Interviewer: What is the target?

Designer: A DUF6884 domain-containing protein from Marinococcus, possibly just one domain of it. The binder is a 92-residue minibinder.

Interviewer: Here is the target sequence: MKQLAIIPCGAKKAWDADPGLGPLPVKHVYQSTFHQLCRAYAEAFTDQWTVLSGKHGFMYPQERIDANYDVTFGKKQREEVSTEFCLQQWQTKQMGEYDQYVVLLGRKFNPLIARLLPMERTVFPLRDYRGMGYMQQALKQAVGNNRPLPGHAQEQL

And the starting binder: SSLLEMMSDEEMINFMIFVEEAGRDPEGPRNALREVGFSDEEIDDLFELMKEVQDEMAEHDDYEELAEKLSRKHPEKLEKLIEAFKRVAERQ

This is the structural model for those sequences.
């Protein structure tokens, strides 16, 4: 089973602390705790991950971002990518080649994800946790115990 | 004075859970605050801030951004809330 995780960006980026860094691979850009916990989970229990960026759409860990940005989905910002752009990335980035998609985004992204991903092959391991505290605790415990969250292994019934 | 400077990542997770539980079942957190010496008036003030934190947590996934916003809006109240949380956490 080949799995792709979709993880959050977060507002804090490497350029915030060091503006002179120049272009960076995605895996070095995002510094927020929620991103780092989701990334650790994805690296432990899936085969690959992307972020879903308001400015860049889906981005794999090795892809590069040229400069800092402050664009968030749902705020109707001038530089915010369209749903059509994200759908085109599916083709251009071969995102359809995975057997399962593991979404580690906050619940507010569920409507957007339903438009972008094949929902019959998509799981939401964080969906039953009430808020960011419980979600982050669950991620930390899953990695620390080397055991994926219950909702990750969507029933094969 | 920022929330991020006052707490480790683990403390931050436990703080967020404490605030979430205060919204879901306030009797336990109120009693915990009484046991560490806060008056009913002080507890009411702390709960007023925690309600604002709960509302902001519902709209953000990124607690670093939330922490920065609250540190600007309520620096003195936030410091008191963090002290209160730490005293409760130390008691077990």

Where do they meet?

Designer: The binder's first helix lies along the target's R130 to K140. A binder loop and the fourth helix reach the target's A11, S32 to F34, and G106 to K108. All structures and binding outcomes here are computed, not measured.

Interviewer: Each step mutates the incumbent, the best design so far. Would I13V with E64T be expected to raise or lower binding?

Designer: Lower it sharply, most likely. In the first helix, I13 rests against the target's Q136 and Q137. In the fourth, E64 touches target S32 and hydrogen-bonds to T33. Both replacements are shorter and might fall short, but the variant has no reliable placement to confirm that.

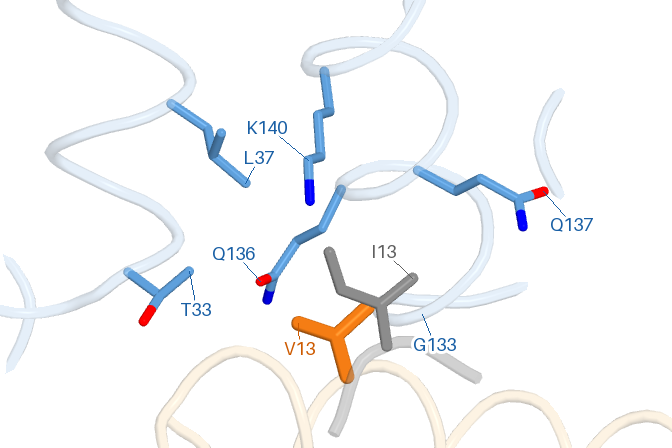
I13V near target Q136 and Q137, with the old side chain gray, the new one orange and target residues blue. Here and below, any dashes link polar atoms that lie close in one sampled model; the text goes by what most predictions agree on, which may be fewer bonds.

Interviewer: What is the net effect of I13F with E21Q?

Designer: A large predicted loss, again without a dependable pose. Phenylalanine may crowd position 13, while glutamine removes the charge from E21, which hydrogen-bonds to target Y134. Either could be responsible.

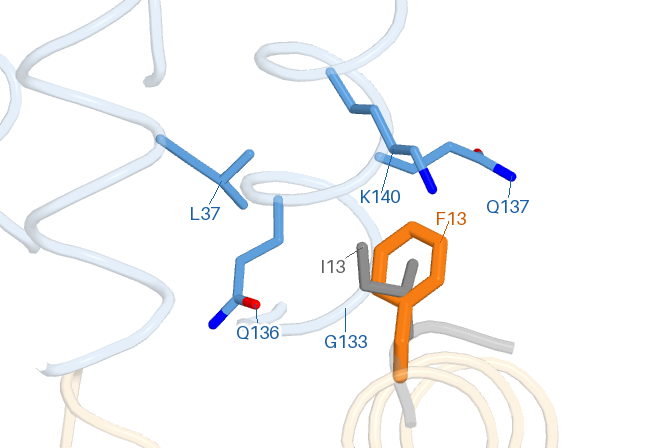
I13F near target L37, Q136 and Q137.

Interviewer: What happens when the binder carries E64D and E65D?

Designer: Binding probably deteriorates. D64 touches the target's K12 and S32 but loses the hydrogen bonds to T33, and D65 only grazes target A11, where E65 rested. Binder Y63 also leaves T33. The charges are unchanged, so shorter reach is a plausible cause.

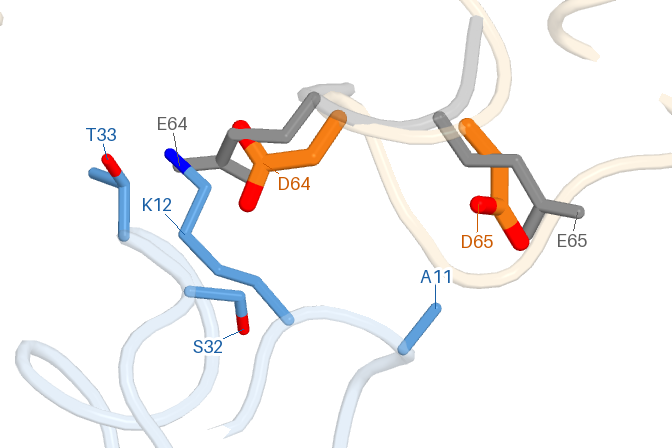
E64D and E65D beside target A11, K12, S32 and T33.

Interviewer: Is D62E with E64Y better, worse or the same as the incumbent?

Designer: Worse, in the prediction. D62, in the fourth helix, touched target G10 and hydrogen-bonded to the backbone of A11. Neither new residue keeps a lasting contact, and the binder's D61 and Y63 let go of target F34 and T33. The larger side chains seem to unseat this stretch.

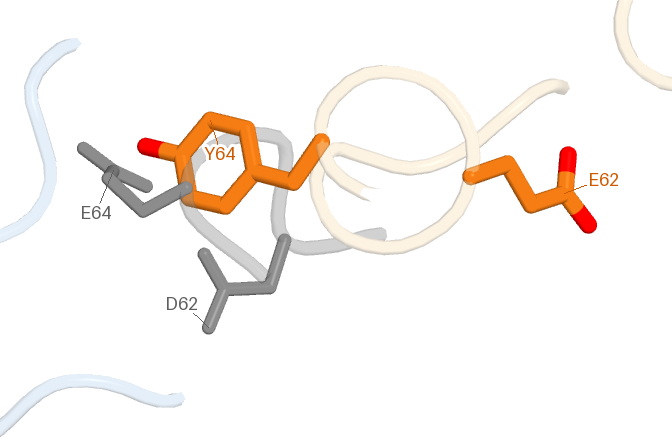
D62E and E64Y, with the old binder laid onto the new pose and no target residue close enough to draw.

Interviewer: How does D61Y stack up against the incumbent?

Designer: Behind it, as modelled. In the fourth helix, D61 touches target F34 and hydrogen-bonds to the backbone of G106. Tyrosine trades that bond for one to R107 and lies against F34, G106 and M135. Wider contact doesn't help, perhaps because a small acid better suits a spot near the target's R107 and K108.

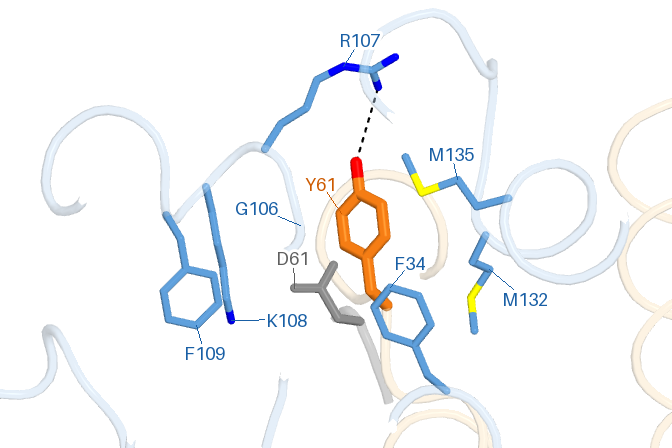
D61Y among target F34, G106, R107 and M135.

Interviewer: Should E20M with E65Q raise or lower binding?

Designer: Lower it a great deal, most likely. From the first helix, E20 touches the target's G131 and Y134 and hydrogen-bonds to the backbone of M132 and G133. Methionine gives all that up and just brushes R130. Q65 still touches target A11, though binder D62 leaves G10. I suspect position 20 needs a polar tip, but the mutations aren't separated.

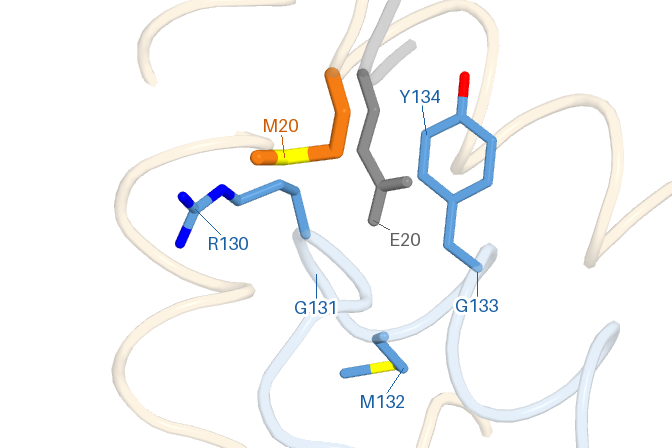
E20M beside target R130 to Y134.

Interviewer: What is the net effect of D9M with M57E?

Designer: A predicted net gain, making this the new incumbent. In the first helix, D9 hardly reached target T33, whereas M9 settles against T33 and L37, which offer nonpolar surface. In the loop, E57 keeps methionine's contact with target M132 and adds a hydrogen bond to its backbone. Either could help. Binder Y63 loses T33 here too, so that contact looks dispensable.

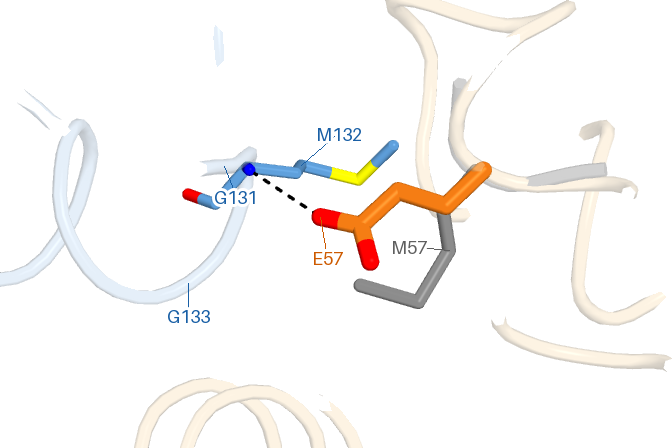
M57E beside target G131, M132 and G133.

Interviewer: What happens to binding with M16N?

Designer: It probably deteriorates badly. In this incumbent, M16 of the first helix only skims target G133. Asparagine gains a hydrogen bond to Q136, and the binder's I13 and D62 gain contact with target K140 and A11. However, binder E57 no longer rests on target M132, nor D61 on F34. A short polar residue may disturb the fit, though the contacts don't fully explain so large a drop.

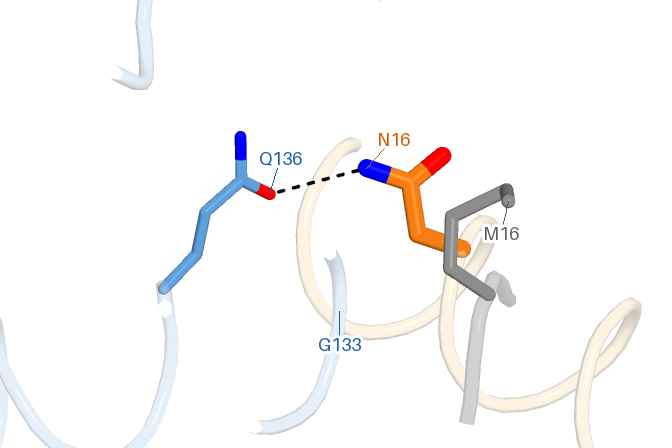
M16N near target G133 and Q136.

Interviewer: Is N14Q better, worse or the same?

Designer: About the same, by prediction, so the incumbent stays. Both amides at this first-helix position merely graze target Q137. Binder E65 loses its contact with target A11 at no apparent cost.

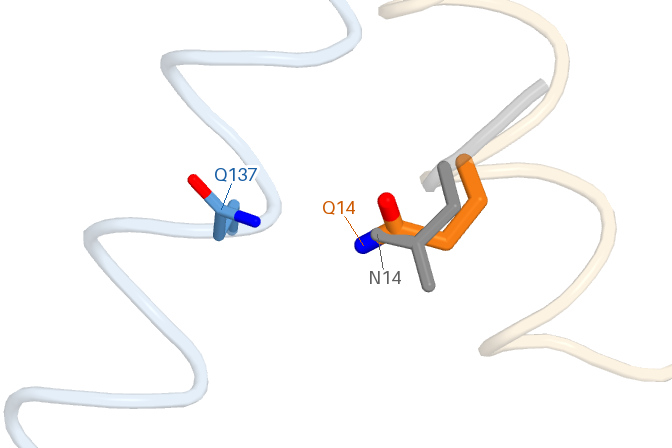
N14Q near target Q137.

Interviewer: How does D55S compare with the incumbent?

Designer: Roughly level in the model, and it isn't kept. Neither residue at this loop position holds on to the target, which presumably explains the indifference.

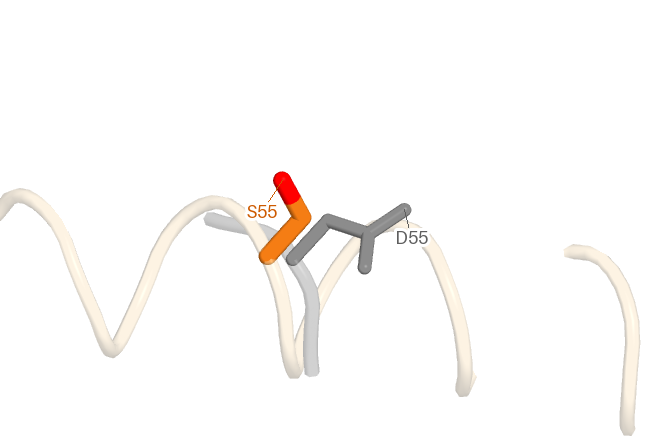
D55S, with no target residue close enough to draw.

Interviewer: Would you expect E10S with E20R to raise or lower binding?

Designer: Raise it, most likely, and both carry forward. In the first helix, S10 replaces a salt bridge to target K140 with a hydrogen bond. R20 gives up glutamate's backbone bonds but lies along the target's R130, G131 and Y134. Binder R24 also stops touching R130, which may relieve repulsion between like charges. Neither mutation can take the credit alone, but those bonds from E20 are evidently replaceable.

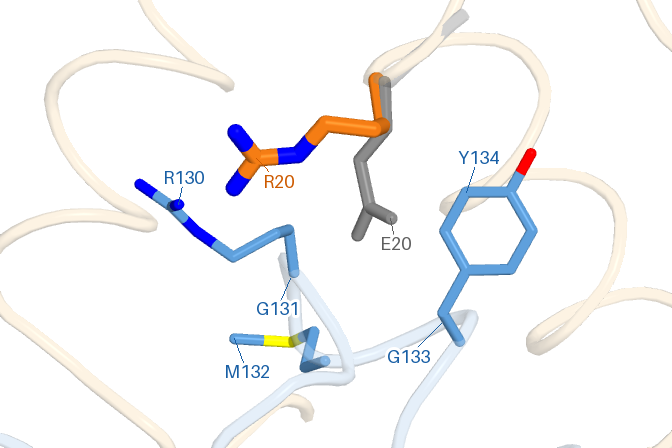
E20R beside target R130, G131 and Y134.

Interviewer: What is the net effect of H60E?

Designer: A computed net gain, so it joins the incumbent. At the start of the fourth helix, histidine scarcely met target M132. Glutamate hydrogen-bonds to the target's S32 and Q136 and to the backbone of T33 and F34, while nestling against F34 and M132. Backbone NH groups near a helix's beginning often welcome a carboxylate, which may be the attraction.

The pose shifts too. Binder E56 gains a salt bridge to target R130, M9 reaches K140, and M16 settles on G133. Meanwhile, binder M12 leaves target T33, and E57 loses G131 and its bond to M132.

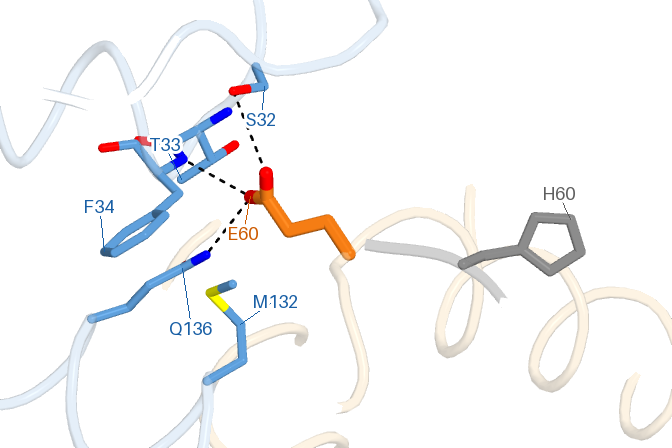
H60E among target S32, T33, F34, M132 and Q136, with the old binder laid onto the new pose.

Interviewer: What happens when the binder carries I17F and R20E?

Designer: Binding probably falls steeply. In the first helix, I17 fits against the target's G133, Y134 and Q137, and phenylalanine loses G133. E20 exchanges arginine's bond to the R130 backbone for bonds to the backbone of M132, G133 and Y134. Elsewhere, binder M9 leaves target K140, and binder Q92 loses its hold on Y134. The ring may be too bulky, or the acid less suitable than arginine, or both.

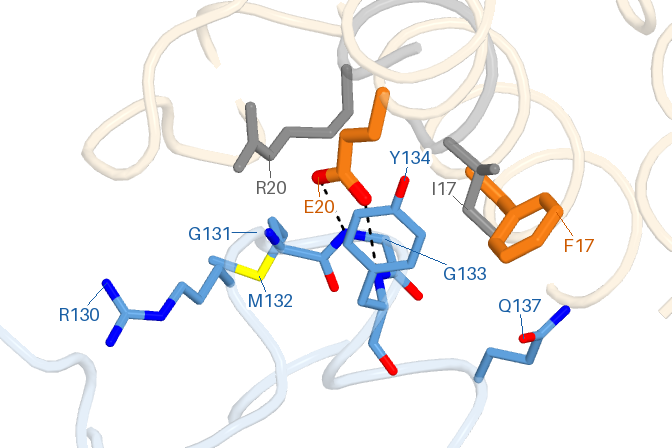
R20E and I17F along target R130 to Y134 and Q137.

Interviewer: Is M16W with E56Q better, worse or the same?

Designer: Much worse, as predicted. M16 covers the target's M132 and G133, while tryptophan keeps only M132. In the loop, E56 forms salt bridges with target R107 and R130, and neutral glutamine holds neither. Binder E60 also loses target F34, M132 and Q136. New contacts from binder R20 to R130 and Y63 to M132 don't appear to compensate. Added bulk and lost charge are both plausible causes.

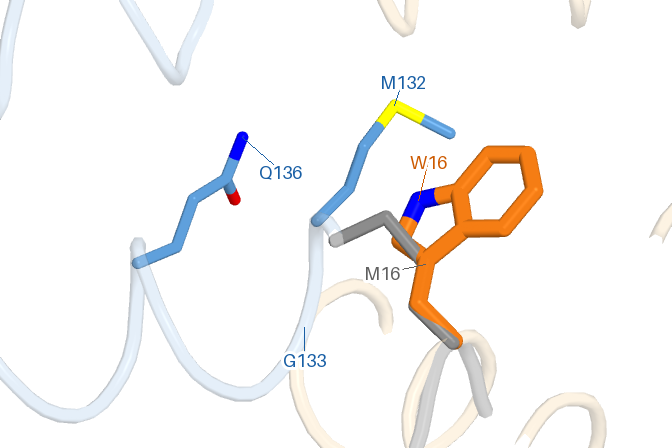
M16W near target M132, G133 and Q136.

Interviewer: How does M16D with E60D stack up?

Designer: Far behind, in the model, with no trustworthy pose. D16 puts a charge where methionine lay against target M132 and G133, and D60 may be too short for glutamate's hydrogen bonds. Both explanations are inferences from the old contacts.

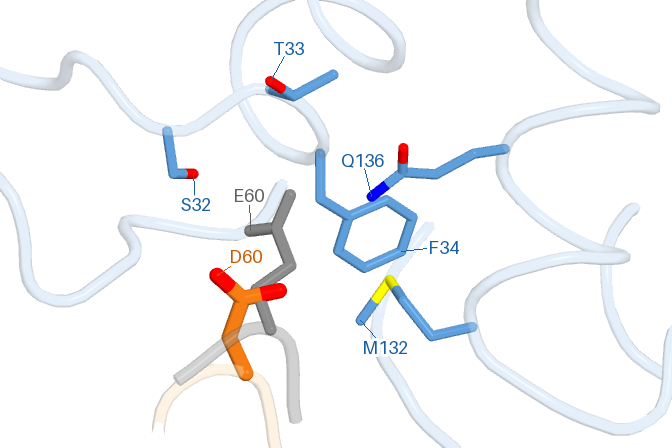
E60D near target S32, T33, F34 and Q136, with the variant laid onto the earlier design's pose.

Interviewer: Would E60R with E64Y be expected to raise or lower binding?

Designer: Lower it greatly, most likely. Arginine reverses the charge at 60 and cannot accept hydrogen bonds as glutamate does. Tyrosine removes the salt bridge that E64 now makes with target K12. The variant can't be placed with confidence, so their shares are unknown.

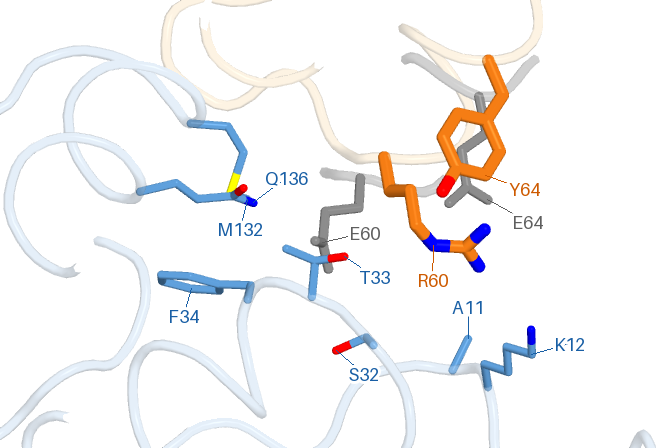
E60R and E64Y near target K12, S32, T33 and F34.

Interviewer: Which design comes out best overall?

Designer: The one carrying D9M, E10S, E20R, M57E and H60E. It is predicted to bind far better than the start, with a confidently modelled interface.

Its sequence is: SSLLEMMSMSEMINFMIFVREAGRDPEGPRNALREVGFSDEEIDDLFELMKEVQDEEAEEDDYEELAEKLSRKHPEKLEKLIEAFKRVAERQ

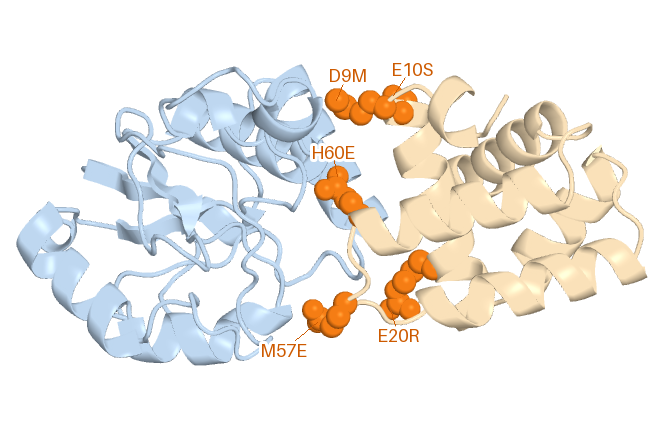
The final complex, with the target pale blue, the binder pale orange and side chains that differ from the start as orange spheres.

Interviewer: So what does this target want from a binder?

Designer: The predictions favor medium-sized nonpolar side chains along the first helix: M9 against the target's T33 and L37, I13 against Q136 and Q137, and M16 and I17 over M132 to Y134. Polar residues flank them, with S10 bonding to target K140, R20 to the R130 backbone and E21 to Y134.

In the loop and fourth helix, they favor acids. The binder's E56, E59 and E64 pair with the target's R107 and R130, K108, and K12 respectively, and E57 bonds to the K108 backbone. The clearest single gain is glutamate at 60, reaching target S32 to F34 and Q136.

Binder positions 14 and 55 tolerate the mutations tried. The predictions argue against asparagine at 16 and tyrosine at 61. Less certainly, since these came in pairs, they discourage aromatic rings at 13, 16 and 17, a smaller residue at 13, methionine at 20, aspartate at 16, and shortening or removing the glutamates at 56, 60 and 64.